The target was the chemotaxis protein CheW from Sphingomonadales.

Target sequence: MNRQVLLVQLAGQRVAFPAIDVDSVVDLETIMPVPGVPPHILGLSTLRSRAVTVIDCAQLLGRERGRLHESRRAAVCAVGGHDYALLVDAVEDVCVTVTQPSPIPGGAGAHWSEISAGLVETKAGSAMLVDPKAFVSVPGEDPAGEFH

Starting nanobody, numbered sequentially along the chain: QVQLVESGGGSVQAGGSLRLSCAASGRTSDIVLMAWFRQAPGKERENVAVIVSDDPRTYYAESVKGRFTISRDNAKNTVYLQMNSLKPEDTAVYYCAALVPLGYRGGIDYPKPYWGQGTQVTVSS

Folding the sequences together gives this model.
């Protein structure tokens, strides 16, 4: 079984996003903070003249907010009619998996167990297969645009 | 390339209401979002409300949630801030802002904020 994936570094792990679920990889230079949002929402930016919501994926995985983040690299996905930029620590490569997902060994931690479909092998080594949409809840249809 | 003009400021007693307007002109089709900021004397400018141009998303600072409503009239290229139940701590200069991409370079937008000149809101006890 071969699946094309985007390999990224995220919160100390190699992560594989299925390439079909990633619209693009971008560098974000400007993020406009917005008020009244959860801490993992860094703010809004623009992509092709449309708003994109910037997600700090490492914070959702337990990294403390407020660390100076040197990378502005993001994987873009669309959920519920909105674009999301999933901020990662680094982008490695696009490659093809060579195995089906296998169970993650015990001790991976609650955050990873909840979001990963398992370990896959690639030419670059093992990676945690993650649906990028797992970092995004579909926003409710709240006219105020609140996220909680 | 984008000009923003605020209006509707003034003085009001606590508990009252005001409606601010921000008229945008120039290349308004490039605006991705608009926002209201405020700056009280001796304080840093704070973002109080944001509205996204192409979808129903709005965002509010906790201090104004439930009292302020941001809205837009696309035919007039105008954004409004309806401010109800005003308090003395809402006294500030209110600024309109618009986020506009400068262009595409390698598939990346480089957004640039534009600012209006501000309108004073004073809420007396």
């Amino acid at each position: 079984m071969n699946r094309q994936v985007l390999l990224v570094q995220l919160a100390g792990q190699r992560v594989a996003f299925p390439a079909i679920d990633v619209d693009s990889v971008v560098d974000l230079e400007t993020i406009m903070p917005v008020p009244g949002v959860p801490p993992h929402i860094l703010g809004l930016s623009t992509l092709r003249s449309r708003a994109v919501t910037v997600i700090d994926c490492a914070q959702l995985l337990g990294r403390e907010r407020g660390r100076l983040h040197e990378s502005r690299r993001a994987a873009v996905c669309a959920v519920g009619g909105h674009d999301y930029a999933l901020l990662v620590d680094a982008v490695e490569d696009v490659c093809v998996t060579v195995t089906q997902p296998s169970p993650i060994p015990g001790g991976a931690g609650a955050h990873w167990s909840e979001i990963s479909a398992g370990l896959v092998e690639t030419k670059a080594g093992s990676a945690m297969l993650v649906d990028p949409k797992a970092f995004v809840s579909v926003p409710g249809e709240d006219p105020a645009g609140e996220f909680h | 390339q984008v000009q923003l003009v605020e209006s509707g400021g003034g003085s009001v007693q606590a508990g009252g209401s005001l409606r601010l307007s921000c008229a945008a002109s120039g290349r308004t089709s490039d605006i991705v979002l608009m926002a209201w900021f405020r700056q009280a004397p001796g304080k840093e400018r704070e973002n109080v409300a944001v509205i996204v141009s192409d979808d129903p998303r709005t965002y509010y600072a906790e201090s104004v949630k439930g009292r302020f409503t941001i809205s837009r009239d696309n035919a007039k290229n105008t954004v409004y801030l309806q401010m109800n139940s005003l308090k003395p701590e809402d006294t500030a200069v209110y600024y309109c802002a618009a986020l506009v991409p400068l262009g595409y370079r390698g598939g990346i937008d480089y957004p640039k904020p534009y600012w209006g000149q501000g309108t004073q809101v004073t809420v007396s006890s």

All structures and outcomes described here were computed from models of the binding interface, and none was measured.

The first trial, R57H/Y59W, sharply reduced predicted binding. In the starting design, which served as the template, CDR2 residue Arg57 hydrogen-bonded to the target's Thr53 and lay against His82, while Tyr59 covered the target's nonpolar Val34, Pro35, Val37 and Phe147. The variant could not be placed reliably, so neither swap could be singled out.

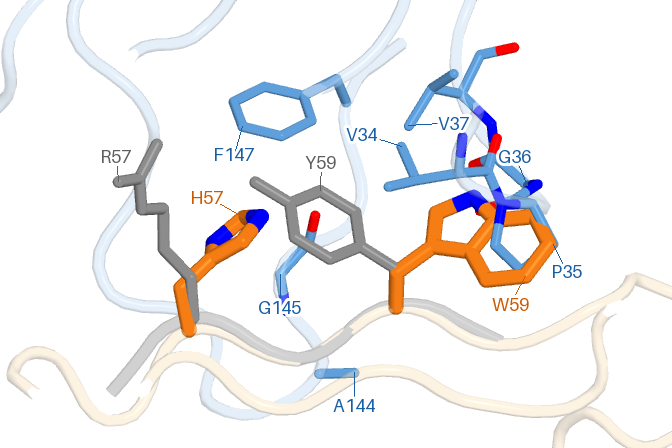
Y59W/R57H laid onto the template's pose near target Val34, Pro35, Val37 and Phe147, with old side chains in gray, new ones in orange and target residues in blue. The close-ups each come from a single predicted structure, whose polar contacts are dashed; the text counts only contacts that most of the models share.

P56F/R57L/Y59H was also predicted to diminish binding greatly, and gave no dependable pose. The binder's Pro56 had made no stable contact, but leucine at 57 could not offer arginine's hydrogen bond, and histidine at 59 was a smaller, more polar ring for a nonpolar patch.

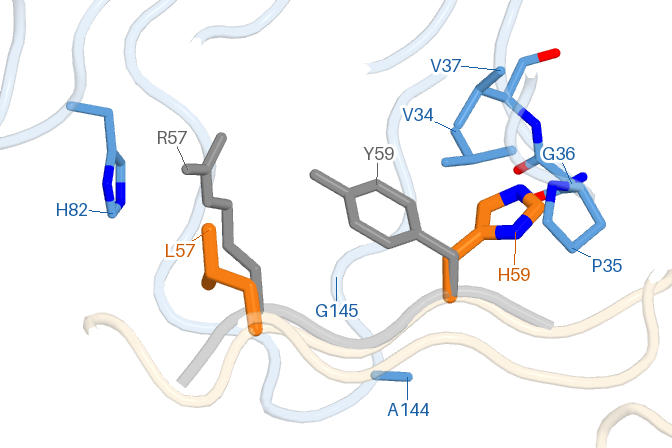
Y59H/R57L laid onto the template's pose near target Val34, Pro35, Val37 and His82.

With V50P/D109T, predicted binding fell steeply. The binder's Val50 had touched target Val34, and Asp109 in CDR3 had hydrogen-bonded to target Thr46 and the backbone of Leu47, Arg48 and Ser49. Proline may have distorted the binder's strand, though an uncertain pose left this unresolved.

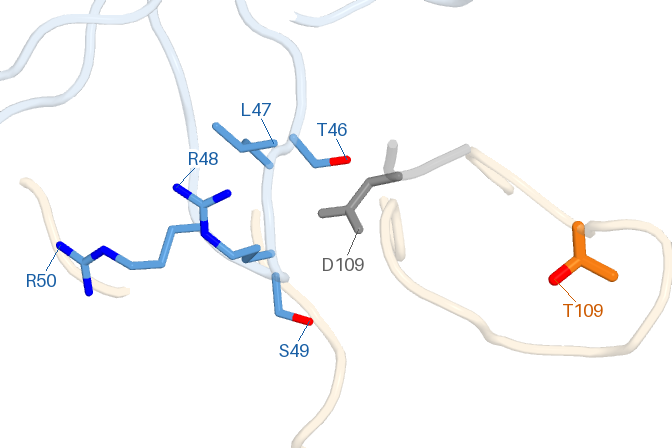
D109T laid onto the template's pose beside target Thr46 to Arg50.

P56G/D109T/Y110L reduced predicted binding. Besides changing the binder's Asp109, it removed the Tyr110 ring from target Glu29 and made CDR2 more flexible. No trustworthy pose emerged to show which change mattered.

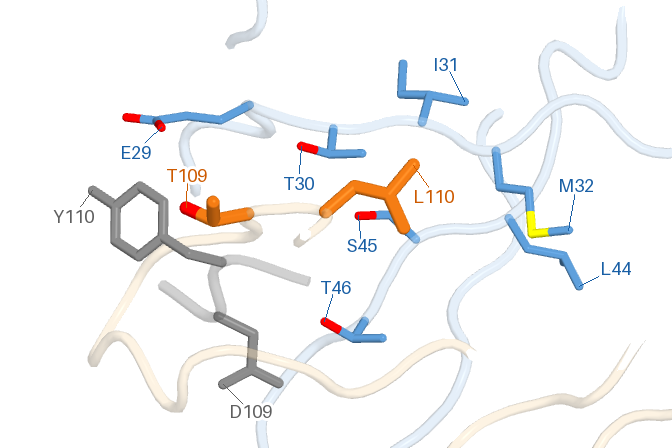
D109T/Y110L laid onto the template's pose near target Glu29 to Met32 and Leu44 to Thr46.

A large loss of predicted binding followed R57G/Y110K. Glycine removed the side chain that had reached target Thr53 and His82. Lysine might have paired with target Glu29, but the model was too uncertain to show it.

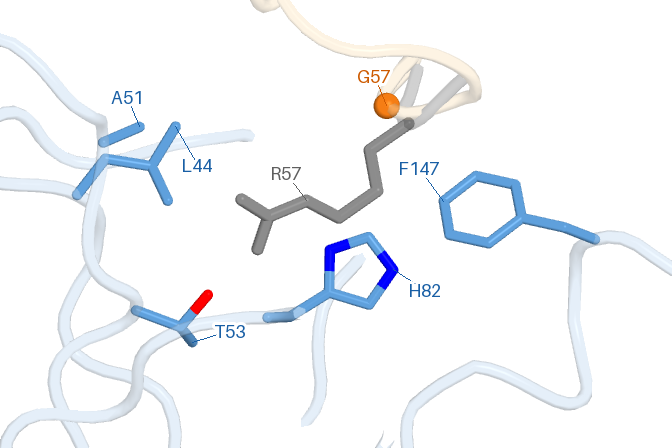
R57G near target Thr53, His82 and Phe147.

Y104F/D109Q was predicted to diminish binding. The ring that had rested on target Arg48 lost its hydroxyl, and a longer, neutral amide replaced the acid beside target Thr46. Again the placement was unreliable, and the template stayed.

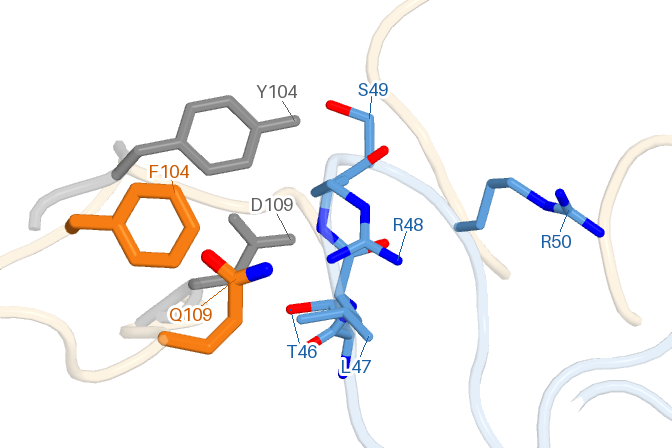
D109Q/Y104F beside target Thr46 to Arg50.

For V32I/P56Q/D109F, predicted binding was much reduced. Val32 in CDR1 had fitted against target Thr46, Ser49, Arg50 and Ala51, where isoleucine added bulk, and phenylalanine could not reproduce the hydrogen bonds of the binder's Asp109. Without a credible pose, these remained possible causes only.

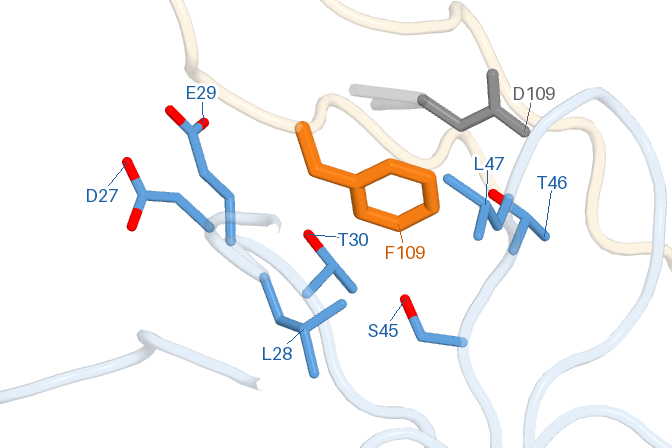
D109F laid onto the template's pose near target Asp27 to Thr30 and Ser45 to Leu47.

The single swap P113I was predicted to boost binding. Pro113 in CDR3 had made no lasting contact, whereas isoleucine reached target Thr30 and Met32. The binder's Leu99 also gained contact with target Ser45, and its Pro101 with target Thr46. A branched hydrocarbon probably suited the methionine side chain and threonine methyl group here, extending the nonpolar interface. This design became the template.

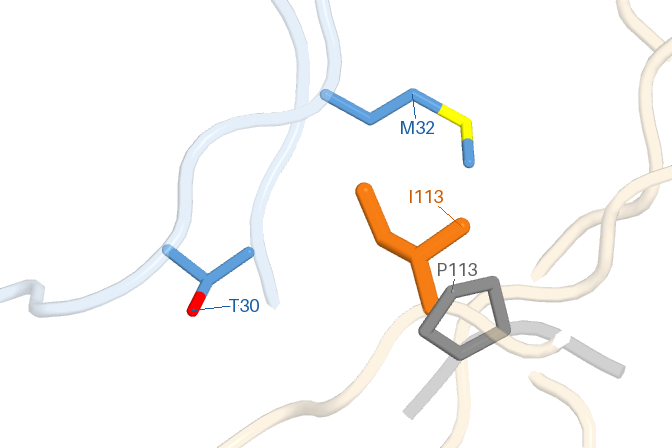
P113I beside target Thr30 and Met32.

L99M/P111R/I113M reduced predicted binding. The binder's Met99 no longer touched target Ser45, and Met113 kept target Met32 but lost Thr30. Arg111 hydrogen-bonded to target Thr30, yet gave up the backbone bond to it and the contact with Thr46 that proline had made. The binder's Asp109 also lost its bond to the target's Arg48 backbone. Long, flexible side chains seemed to fit this surface less closely than the compact ones they replaced.

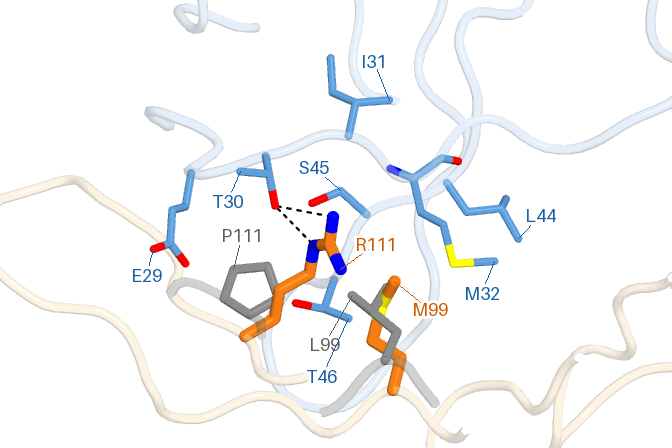
P111R/L99M near target Thr30, Met32, Ser45 and Thr46.

Predicted binding also declined with L99A/Y104F. The binder's Leu99 had spanned target Met32, Ser45 and Thr46, but alanine only grazed Met32, and Phe104 did not hold the contact with target Arg48. The backbone bond from the binder's Pro111 to target Thr30 disappeared too. A gap left by leucine was a plausible cause, although the two swaps were not separated.

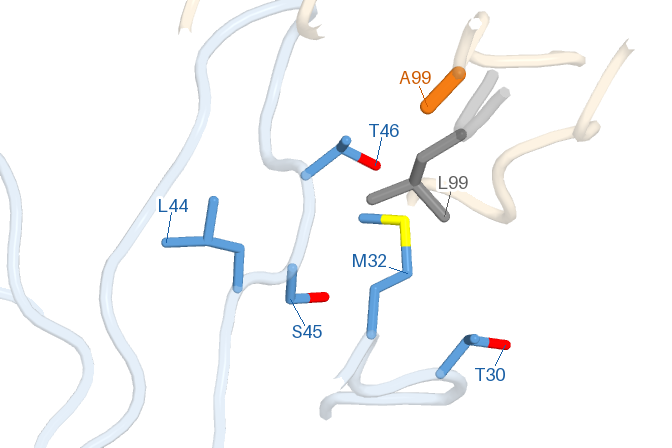
L99A near target Met32, Ser45 and Thr46.

D109T/Y110R/P111S improved predicted binding and was carried forward as the template. The binder's residue 109 left the target's Thr46 to Arg48 segment. As threonine it lay against target Val26 and formed backbone-to-backbone hydrogen bonds with Asp27 and Glu29, while the binder's Gly107 paired with Asp27 in the same way. Arg110 made a salt bridge with target Glu29, and Ser111 kept the backbone bond to target Thr30 and the contact with Thr46.

CDR3 thus appeared to run along the target like an added strand. Threonine favors extended backbones, and replacing an acid while adding a base suited the acidic Asp27 and Glu29. Since D109T had also appeared in variants with reduced predicted binding, the gain probably depended on its context.

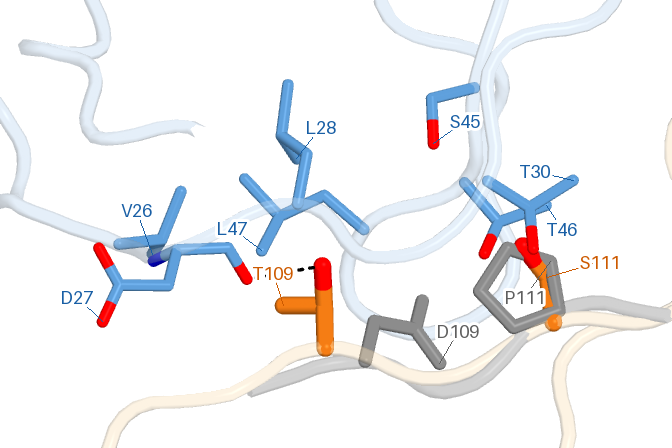
D109T/P111S near target Val26, Asp27, Thr30 and Thr46.

R57G/Y59W was predicted to diminish binding. Glycine lost the bond to target Thr53 and the contacts with His82 and Ala144. Tryptophan stayed on target Val34 and Pro35 but exchanged Val37 and Gly145 for Leu44, suggesting that the larger ring sat differently and did not make up for the missing arginine.

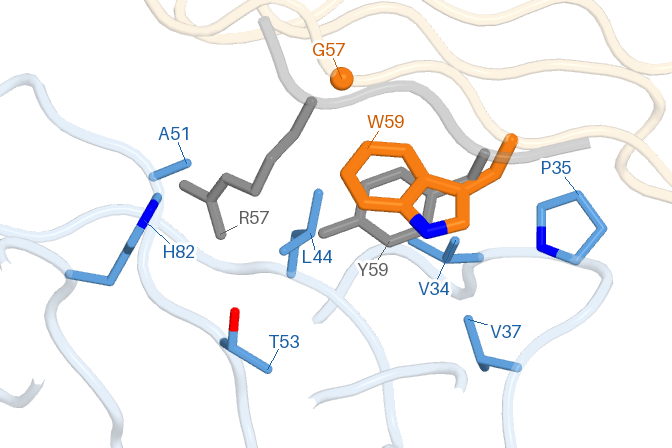
Y59W/R57G near target Val34, Pro35, Val37, Leu44, Thr53 and His82.

With R57M/L99Q/P101N, predicted binding was reduced despite new hydrogen bonds from the binder's Gln99 to the target's Thr30 backbone and from Asn101 to target Ser49. Met57 lost the bond to target Thr53 and scarcely reached His82, while positions 99 and 101 lost target Ser45 and Thr46, respectively. Burying polar amides means stripping water from them, a cost the new bonds may not have repaid.

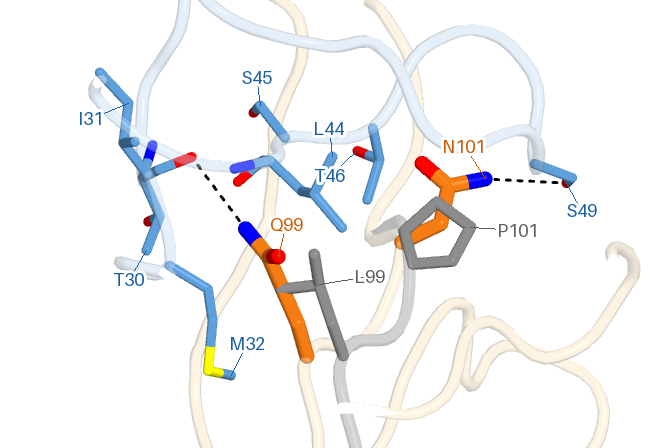
L99Q/P101N near target Thr30, Met32, Thr46 and Ser49.

D55S/S111M caused a large drop in predicted binding. Serine at 55 retained little of aspartate's contact with target His82. The binder's Met111 spread over target Thr30, Ile31, Met32 and Ser45 but lost the backbone bond to Thr30. Meanwhile the binder's Leu99 lost target Ser45, and its Ile113 lost target Thr30. Like arginine before it, a long side chain at 111 may have crowded its neighbors and disturbed the backbone pairing.

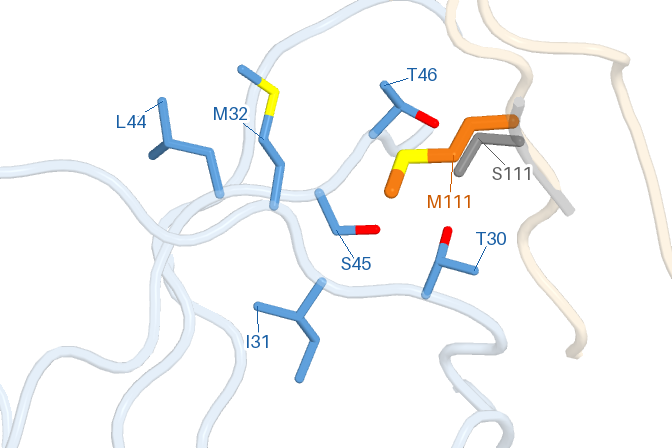
S111M near target Thr30 to Met32 and Leu44 to Thr46.

R57N/Y59F/G107N left predicted binding essentially unchanged, and the template was retained. The binder's Asn57 traded target Thr53 and His82 for contact with Phe147 and a bond to its backbone. Phe59 still covered target Val34, Pro35 and Val37, and Asn107 preserved the backbone pairing with target Asp27. The tyrosine hydroxyl therefore looked dispensable, and arginine replaceable when another polar contact took over.

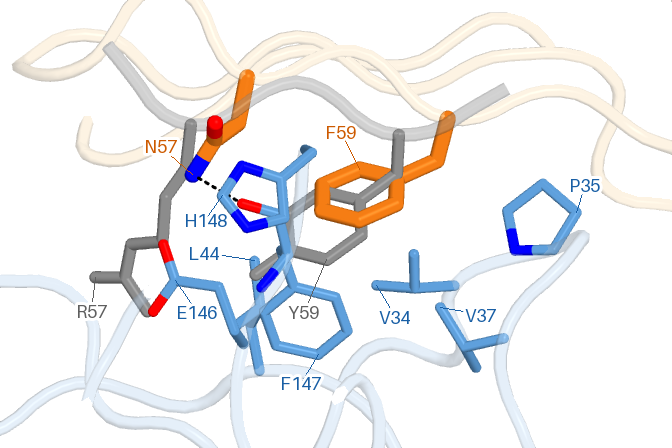
Y59F/R57N near target Val34, Pro35, Val37 and Phe147.

L33A/P101A was predicted to boost binding and became the template. In CDR1, Ala33 only brushed target Met32 and Leu44, which leucine had contacted fully. However, the binder's Ala35 now met target Met32, its Leu99 reached target Leu44, and its Val50 reached target Pro35. Ala101 kept target Thr46 and added Ser49. The smaller residues may have let the surrounding side chains settle closer, though neither swap was tested alone.

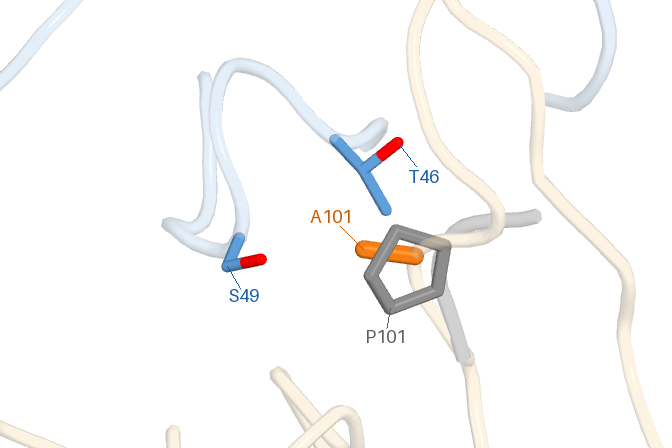
P101A beside target Thr46 and Ser49.

Predicted binding was about the same after D30R/Y104H, which was not kept. The binder's residue 30 only skimmed target Ser49 with either charge. Its Tyr104 by now made marginal contact with target Val25 and Val26, and histidine made no stable contact. Both positions seemed peripheral, and the loss of a backbone bond from the binder's Arg110 to target Thr46 had no evident effect.

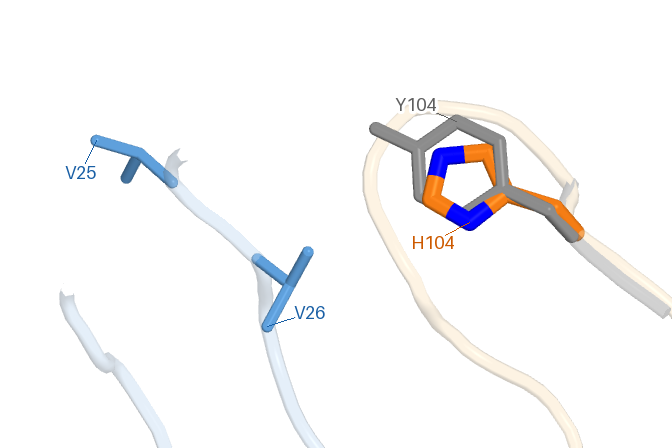
Y104H near target Val25 and Val26.

The best design overall combined L33A/P101A/D109T/Y110R/P111S/P113I. Its predicted binding was greatly improved over the start, and its interface was modelled with confidence.

Final sequence: QVQLVESGGGSVQAGGSLRLSCAASGRTSDIVAMAWFRQAPGKERENVAVIVSDDPRTYYAESVKGRFTISRDNAKNTVYLQMNSLKPEDTAVYYCAALVALGYRGGITRSKIYWGQGTQVTVSS

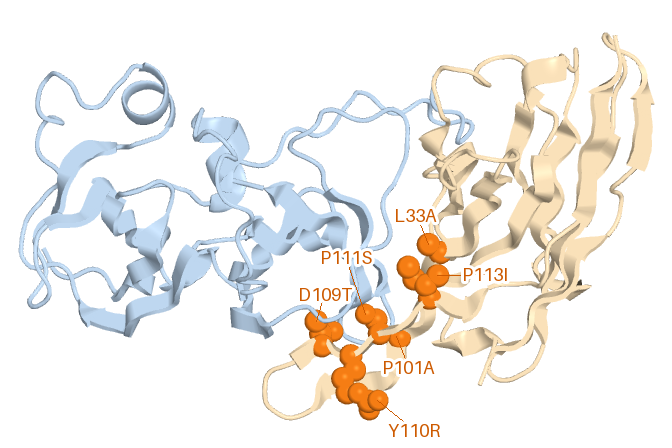
The final complex, with the target in pale blue, the binder in pale orange and side chains that differ from the start as orange spheres.

Against CheW, the predictions favored a CDR3 whose backbone paired with target Asp27 to Thr30, through binder positions 107, 109 and 111. Thr109, a basic Arg110 beside target Glu29 and a small Ser111 suited this arrangement as a set. Next to it, the target's Met32, Leu44 and Thr46 favored branched nonpolar side chains, with Leu99 spanning them and Ile113, the only swap to improve predicted binding alone, covering target Thr30 and Met32. Small alanines at binder positions 33 and 101 fitted alongside, and the binder's Val32 lay against target Thr46 and Ser49 to Ala51.

The target's Val34, Pro35 and Val37 favored a tyrosine or phenylalanine ring at binder position 59, supported by the binder's Val50 and by a bond from its framework Asn47 to the target's Pro33 backbone. Position 57 did best with a polar side chain that found a hydrogen-bond partner, as arginine did with target Thr53, while the binder's Asp55 rested on target His82. Although these swaps were only tested in combinations, the predictions argued against long side chains at 111, replacing Leu99, glycine or nonpolar residues at 57, and tryptophan or histidine at 59. Added contacts were generally not favored when they came at the expense of backbone pairing or close nonpolar fit.